The target is the ribonuclease P protein component from Lentisphaerota.

Target sequence: MVLHCRMSETRTRYRRGRNPAFGKSARLTCQKNLQLVKSQGQKRSGRLCLVLVLKTPPDQQRRVAFLISRRYALSAVLRNRARRLFREAFRQLYAQLPPLWLLMIPRQRMKHCKLPELLEELRGLLADELSRHSS

Starting antibody Fv, with heavy (HC) and light (LC) chains each numbered sequentially: VH: QVQLQQSGAELARPGASVKLSCKASGYTYTFFWMNWVKQRTGQGLEWIGEISFYSGIAYYNEKFKGKATLTADKSSSTAYMQLSSLTSEDSAVYFCTRPPDKRGGDRSFGIYWGQGTLVTVSA VL: QAVVTQESALTTSPGETVTLTCRSSTGAVAFLSTLNWVQEKPDHLFTGLIGGNGNRGPGVPARFSGSLIGDKAALTITGAQTEDEAIYFCALFDDVYIVFGGGTKLTVL

Predicted structure:
Amino acid sequence: MVLHCRMSETRTRYRRGRNPAFGKSARLTCQKNLQLVKSQGQKRSGRLCLVLVLKTPPDQQRRVAFLISRRYALSAVLRNRARRLFREAFRQLYAQLPPLWLLMIPRQRMKHCKLPELLEELRGLLADELSRHSS
Amino acid sequence: QVQLQQSGAELARPGASVKLSCKASGYTYTFFWMNWVKQRTGQGLEWIGEISFYSGIAYYNEKFKGKATLTADKSSSTAYMQLSSLTSEDSAVYFCTRPPDKRGGDRSFGIYWGQGTLVTVSA
Amino acid sequence: QAVVTQESALTTSPGETVTLTCRSSTGAVAFLSTLNWVQEKPDHLFTGLIGGNGNRGPGVPARFSGSLIGDKAALTITGAQTEDEAIYFCALFDDVYIVFGGGTKLTVL
């Protein structure tokens, strides 16, 4: 339903002298927008996760969604851990990213990984975007 | 240049264990996985497993669970594989191999290869 | 666990273009694009040719390229040379596992 496809367009909360706080305005929501990333995003596969990157986001914002299904883990504890790891990794990369939409999907190895490993993988998978923006 | 130096040939009796080593040198990035591969004479390759040098976490081919145990010592840059309860089926050449020496991300496993370690199991 | 299938043998001539293929029983190759290719020369001399996303390993000649053709992984040797006579293995990441193909023996006459 198109009626339920609302995203906060103007709110990225941020604080001087620190990484910007990851808020609802950086979340990619609604099925229509998720389907756009799934159909038109560039797929980049790693050992720990799969990332789909839409380089031409319709709203010119940095947004992320996490697709963490029961196929990945039946345990809600494990799914919440993956979500927490992805959120923290995106928060640390946020200032260095250009406008784009990301969909992050965990692979089974993510059940045992630590944040530094995930960050190294994501920096590799997003290297083109990070080098252009951080120069 | 990245180099992988494996330990020397092993001669063992059935039921014994051997511990193979693979010393990595000449690399910069420490977030890598060391893979182990088995090749029996005249046969293809079998992936045994891989171990992260960062976390020490290992993943195994189901066929080799209980047979192989992978460990890594970051301070000596050495990966180890112990093969237990040896049988003649374990007679093979064993290789270590690792991905490119670059910041992580892609799904590469085996660009640099060790020279192989021959294991011979005989009565 | 996936079964990875390669041609058992191929024959080519110097200067010709040859393509080796690698297929998964699950069809997963096209989605995950794992293009790990390994060359074995006599006396167990292994060289990683192609890593993930089709990238050549250090010092690998430009005549080697990895790609996807349909639902298969492909290794193309453009302008084969006599020294390319070897056995070529593909390897696919299947989630937590890595699965080798049976290998293709390439003869260059």

All structures and outcomes here are computational predictions that have not been tested experimentally.

## Step 1: HC R107Y

Introducing HC R107Y into CDR-H3 increases predicted affinity. The arginine hydrogen-bonds to target S45 and lies against target S45 and G46, but it also sits near the like charge of target R107. Tyrosine retains only the G46 contact, so relief of repulsion probably outweighs the lost hydrogen bond. The mutation enters the parent sequence.

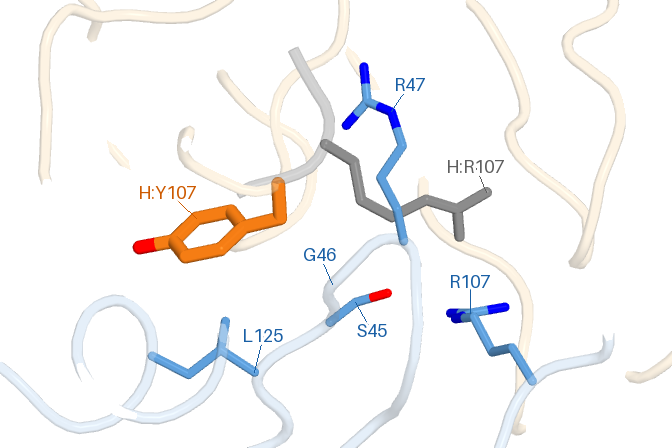
HC R107Y near target S45, G46 and R107, with the old side chain gray, the new one orange and target residues blue. Here and below, any dashes link polar atoms that lie close in one sampled model; a bond that most other predictions lack is treated as absent in the text.

## Step 2: LC V96T

The outcome of LC V96T, in CDR-L3, is a predicted gain in binding. Threonine preserves valine's backbone hydrogen bond to target R109 but gives up its packing against target Q108, and HC E50 stops packing against target R109. A hydroxyl may suit these polar surroundings, although the contacts themselves do not explain the gain. The mutation is carried forward.

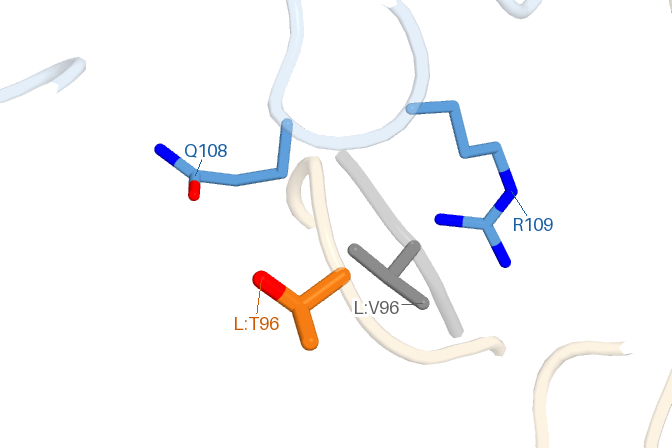
LC V96T beside target Q108 and R109.

## Step 3: HC Y59I + LC D95W

The binder with HC Y59I + LC D95W is predicted to be much weaker than the parent sequence. In CDR-H2, isoleucine contacts target H112 where tyrosine lay against target R109. In CDR-L3, tryptophan exchanges aspartate's salt bridge to target R107 for packing against target R71 and Q108. LC F31 also loses its contacts with target L52 and I105. The missing charge pair is a plausible cause, but neither mutation is tested alone, and both are discarded.

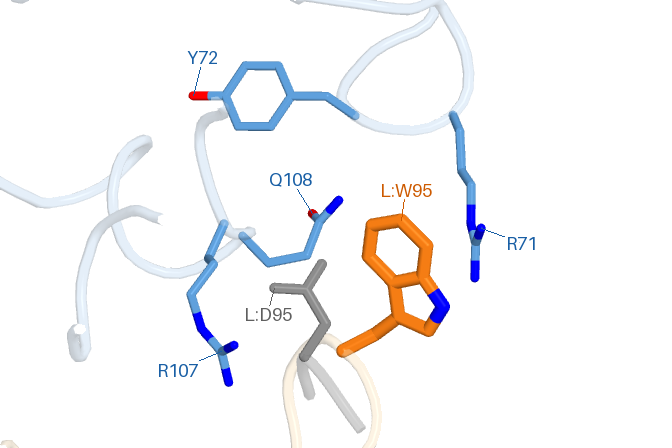
LC D95W with target R71, R107 and Q108.

## Step 4: LC F31L

Modelling LC F31L suggests essentially unchanged binding. This CDR-L1 phenylalanine covers a hydrophobic patch formed by target L50, L52 and I105, while its backbone hydrogen-bonds to target K43. Leucine keeps that bond and rests against K43 and L50, without reaching L52 or I105. Partial coverage apparently suffices here. The parent sequence keeps phenylalanine.

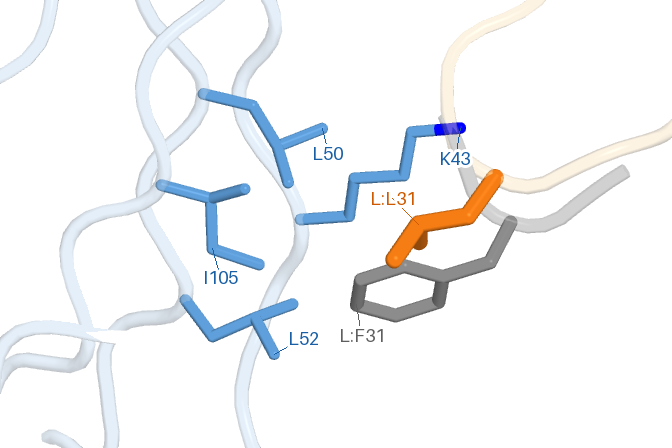
LC F31L with target K43, L50, L52 and I105.

## Step 5: LC F31S

Introduced into the binder, LC F31S gives a predicted affinity that is severely compromised. Serine leaves the hydrophobic patch and only grazes target K43. Backbone hydrogen bonds disappear from this position and from its neighbours, LC L32 (to target R107) and LC S33 (to target K43). Together with step 4, this suggests that a sizeable nonpolar side chain anchors the whole loop. Serine is not adopted.

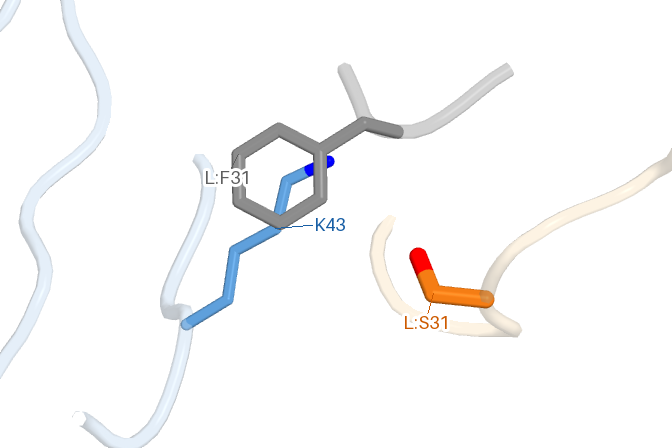
LC F31S near target K43, with the old binder superposed on the new pose.

## Step 6: HC Y29K + HC S108W

The binder with HC Y29K + HC S108W is predicted to outbind the parent sequence. In CDR-H1, lysine forms a salt bridge with target E120, which tyrosine hardly reached. In CDR-H3, tryptophan makes a backbone hydrogen bond to target R47, where serine had only marginal contact. HC W33 gains packing against target L48 and R109, and HC E50 against target R47, although LC N53 releases target R44 and S45. This step cannot divide the credit between the mutations, and both are carried forward.

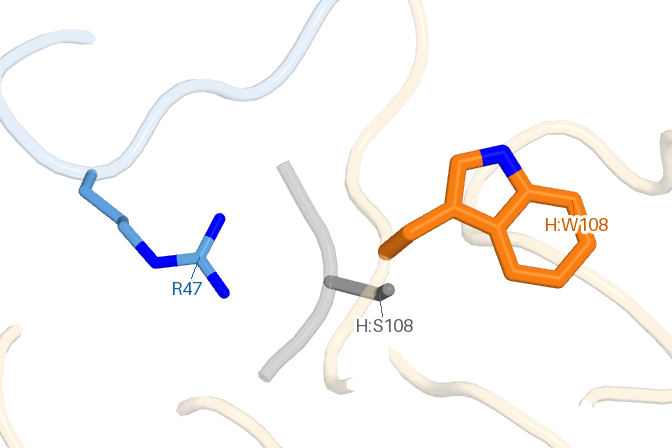
HC S108W beside target R47.

## Step 7: HC W108S

Introducing HC W108S, a reversion that leaves HC K29 in place, decreases predicted affinity. The backbone hydrogen bonds from HC positions 108 and 109 to target R47 are lost, as is the packing of HC W33 against target L48. Tryptophan therefore contributes in its own right, perhaps by shaping CDR-H3, since its own bond to the target uses the main chain. It stays in the parent sequence.

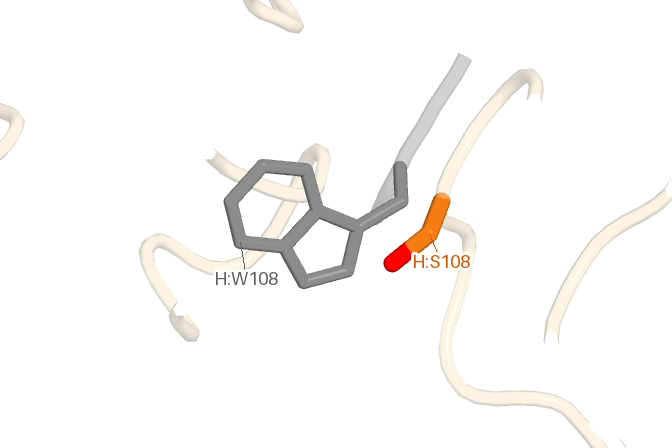
HC W108S, with no target residue near enough to be shown.

## Step 8: LC L32A

The outcome of LC L32A is a predicted loss of binding. This CDR-L1 leucine lies against target R71 and hydrogen-bonds through its backbone to target R107, whereas alanine makes no persistent contact. LC F31 also loses its bond to target K43, though LC S33 gains one to target S45. The larger side chain probably helps seat the loop, and it is retained.

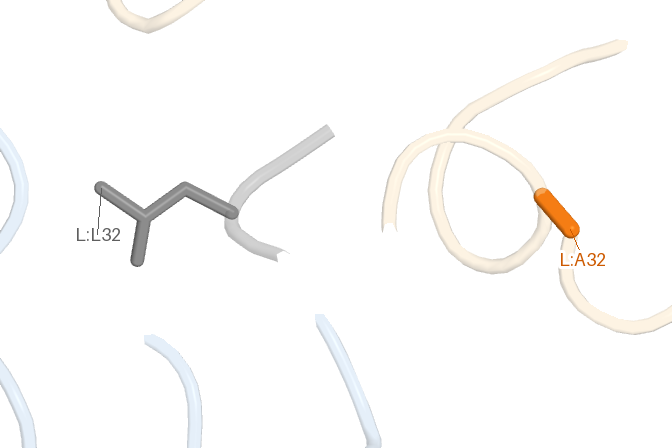
LC L32A, with the old binder superposed on the new pose and no target residue near enough to be shown.

## Step 9: LC F93I

The binder with LC F93I is a weaker predicted hit than the parent sequence. The CDR-L3 phenylalanine packs among target R47, R107 and R109, while isoleucine merely brushes the first two. A flat aromatic ring suits arginine side chains and can form cation–π interactions, which may explain why hydrophobicity alone falls short. LC D95 and T96 gain contacts with target Q108, but the HC K29 salt bridge is lost. Phenylalanine stays.

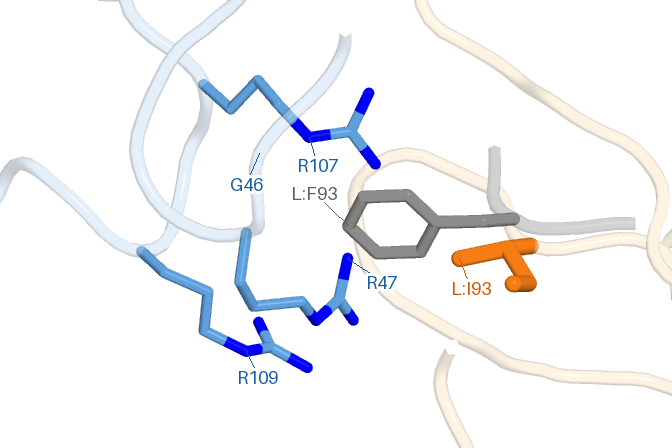
LC F93I among target R47, R107 and R109.

## Step 10: LC T34D

Modelling LC T34D suggests no real change in binding. The CDR-L1 threonine simply rests against target S45. Aspartate hydrogen-bonds to that residue and forms salt bridges with target K43 and R107, while LC F93 loses contact with target R109. The cost of stripping water from the charged groups may offset the new interactions. The mutation is not carried forward.

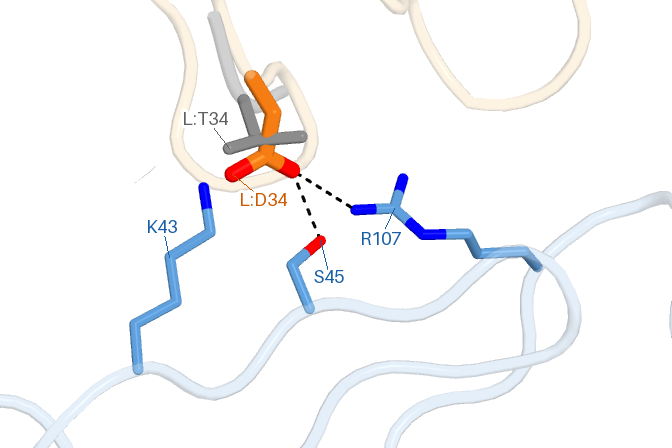
LC T34D with target K43, S45 and R107.

## Step 11: HC W108S + LC T34D

Introduced together, HC W108S + LC T34D give a sharply reduced predicted affinity. Serine keeps the backbone hydrogen bond to target R47 this time, but HC F109 loses its own. Aspartate engages target S45 and R107 without bridging to target K43, and LC F31 loses its bond to K43. The drop exceeds that of the reversion alone, suggesting that aspartate is tolerated less well without the tryptophan. The parent sequence is unchanged.

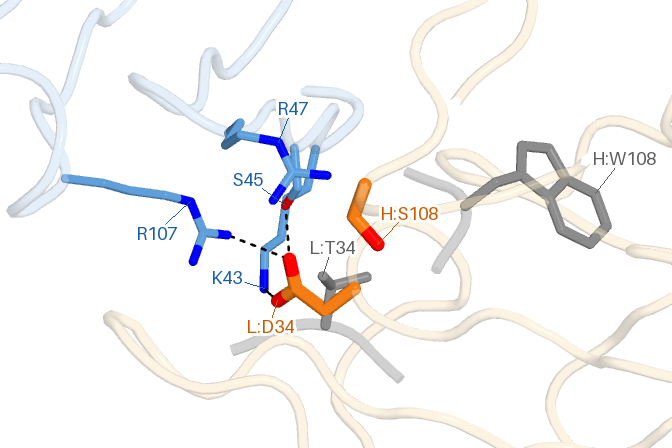
HC W108S + LC T34D with target K43, S45, R47 and R107.

## Step 12: LC S33P + LC D95N

The binder with LC S33P + LC D95N is predicted to underperform the parent sequence by a wide margin. Proline, which lacks an amide hydrogen and restricts the main chain, loses serine's backbone hydrogen bond to target K43. Neutral asparagine loses the salt bridge to target R107 and lies against target Q108 instead. Heavy-chain bonds to target E117 and E120 also disappear. Either mutation could be responsible, and neither is kept.

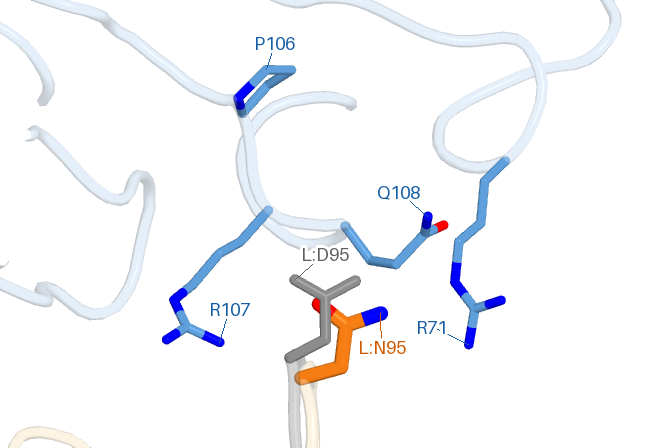
LC D95N near target R107 and Q108.

## Step 13: HC Y54W + HC R103M

Introducing HC Y54W + HC R103M leaves predicted affinity about the same. In CDR-H2, tryptophan packs against target P116 and E117 just as tyrosine does. In CDR-H3, arginine only skims target G124 and A127, and methionine is similarly peripheral near target R47. Both positions appear permissive, although opposing effects cannot be excluded. The pair is not adopted.

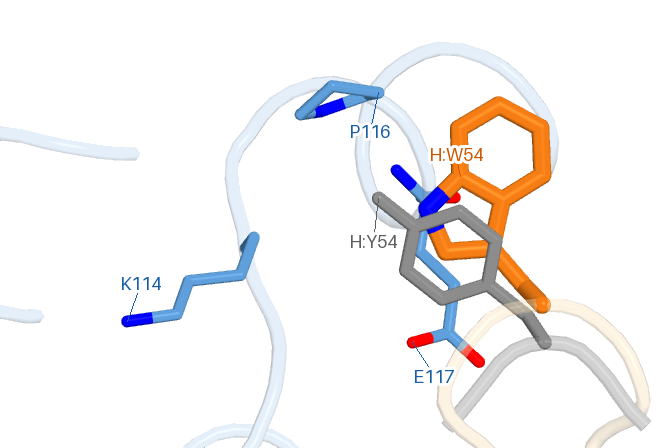
HC Y54W beside target P116 and E117.

## Step 14: HC Y107R + LC F31L

The outcome of HC Y107R + LC F31L is a large predicted loss of binding. Tyrosine, by now resting against target S45 and R47, gives way to an arginine that contacts target S45 and G46 and again approaches the like charge of target R107. Leucine touches only target K43, leaving the hydrophobic patch, and HC F109 and LC L32 lose their backbone bonds to the target. Steps 1 and 4 point toward the arginine, but leucine may also cost more in this background. Both are discarded.

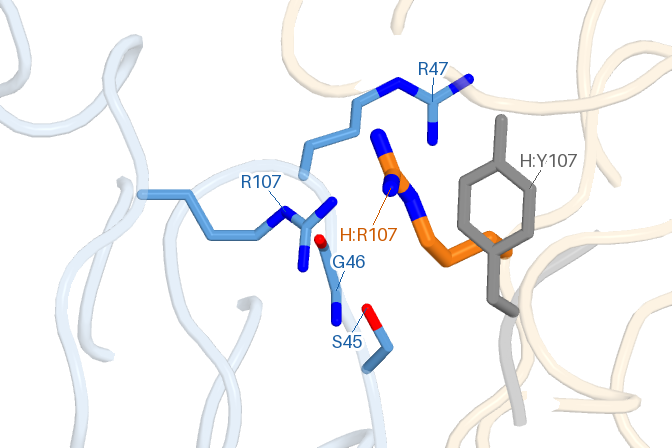
HC Y107R with target S45, G46, R47 and R107.

## Final design and target preferences

The best design comes from step 6 and carries HC Y29K + HC R107Y + HC S108W + LC V96T. Its interface is modelled with confidence, and it is predicted to bind far better than the starting antibody.

Final sequence: VH: QVQLQQSGAELARPGASVKLSCKASGYTKTFFWMNWVKQRTGQGLEWIGEISFYSGIAYYNEKFKGKATLTADKSSSTAYMQLSSLTSEDSAVYFCTRPPDKRGGDYWFGIYWGQGTLVTVSA VL: QAVVTQESALTTSPGETVTLTCRSSTGAVAFLSTLNWVQEKPDHLFTGLIGGNGNRGPGVPARFSGSLIGDKAALTITGAQTEDEAIYFCALFDDTYIVFGGGTKLTVL

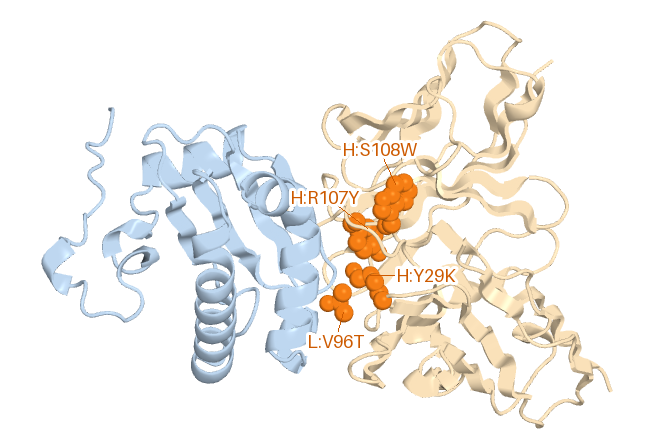
The final complex, with the target pale blue, the binder pale orange and the side chains that differ from the start as orange spheres.

The predictions favor meeting target R47, R107 and R109 with aromatic side chains at LC 93, HC 107 and HC 33, supported by the acidic HC E50 and LC D95. They favor a sizeable hydrophobe at LC 31 over target L50, L52 and I105, with leucine at LC 32 and threonine at LC 96. Tryptophan at HC 108 appears to support the CDR-H3 backbone bonds to target R47. On the acidic helix, HC K29 pairs with target E120 and an aromatic at HC 54 covers target P116 and E117, though neither is tested alone.

The predictions disfavor arginine at HC 107, small residues at LC 31, LC 32 or HC 108, and isoleucine at LC 93. Removing the LC D95 charge or placing proline at LC 33 also looks risky, on the evidence of paired mutations only. Extra salt bridges from LC 34 bring no predicted advantage, so this basic surface seems to need well-seated loops as well as complementary charge.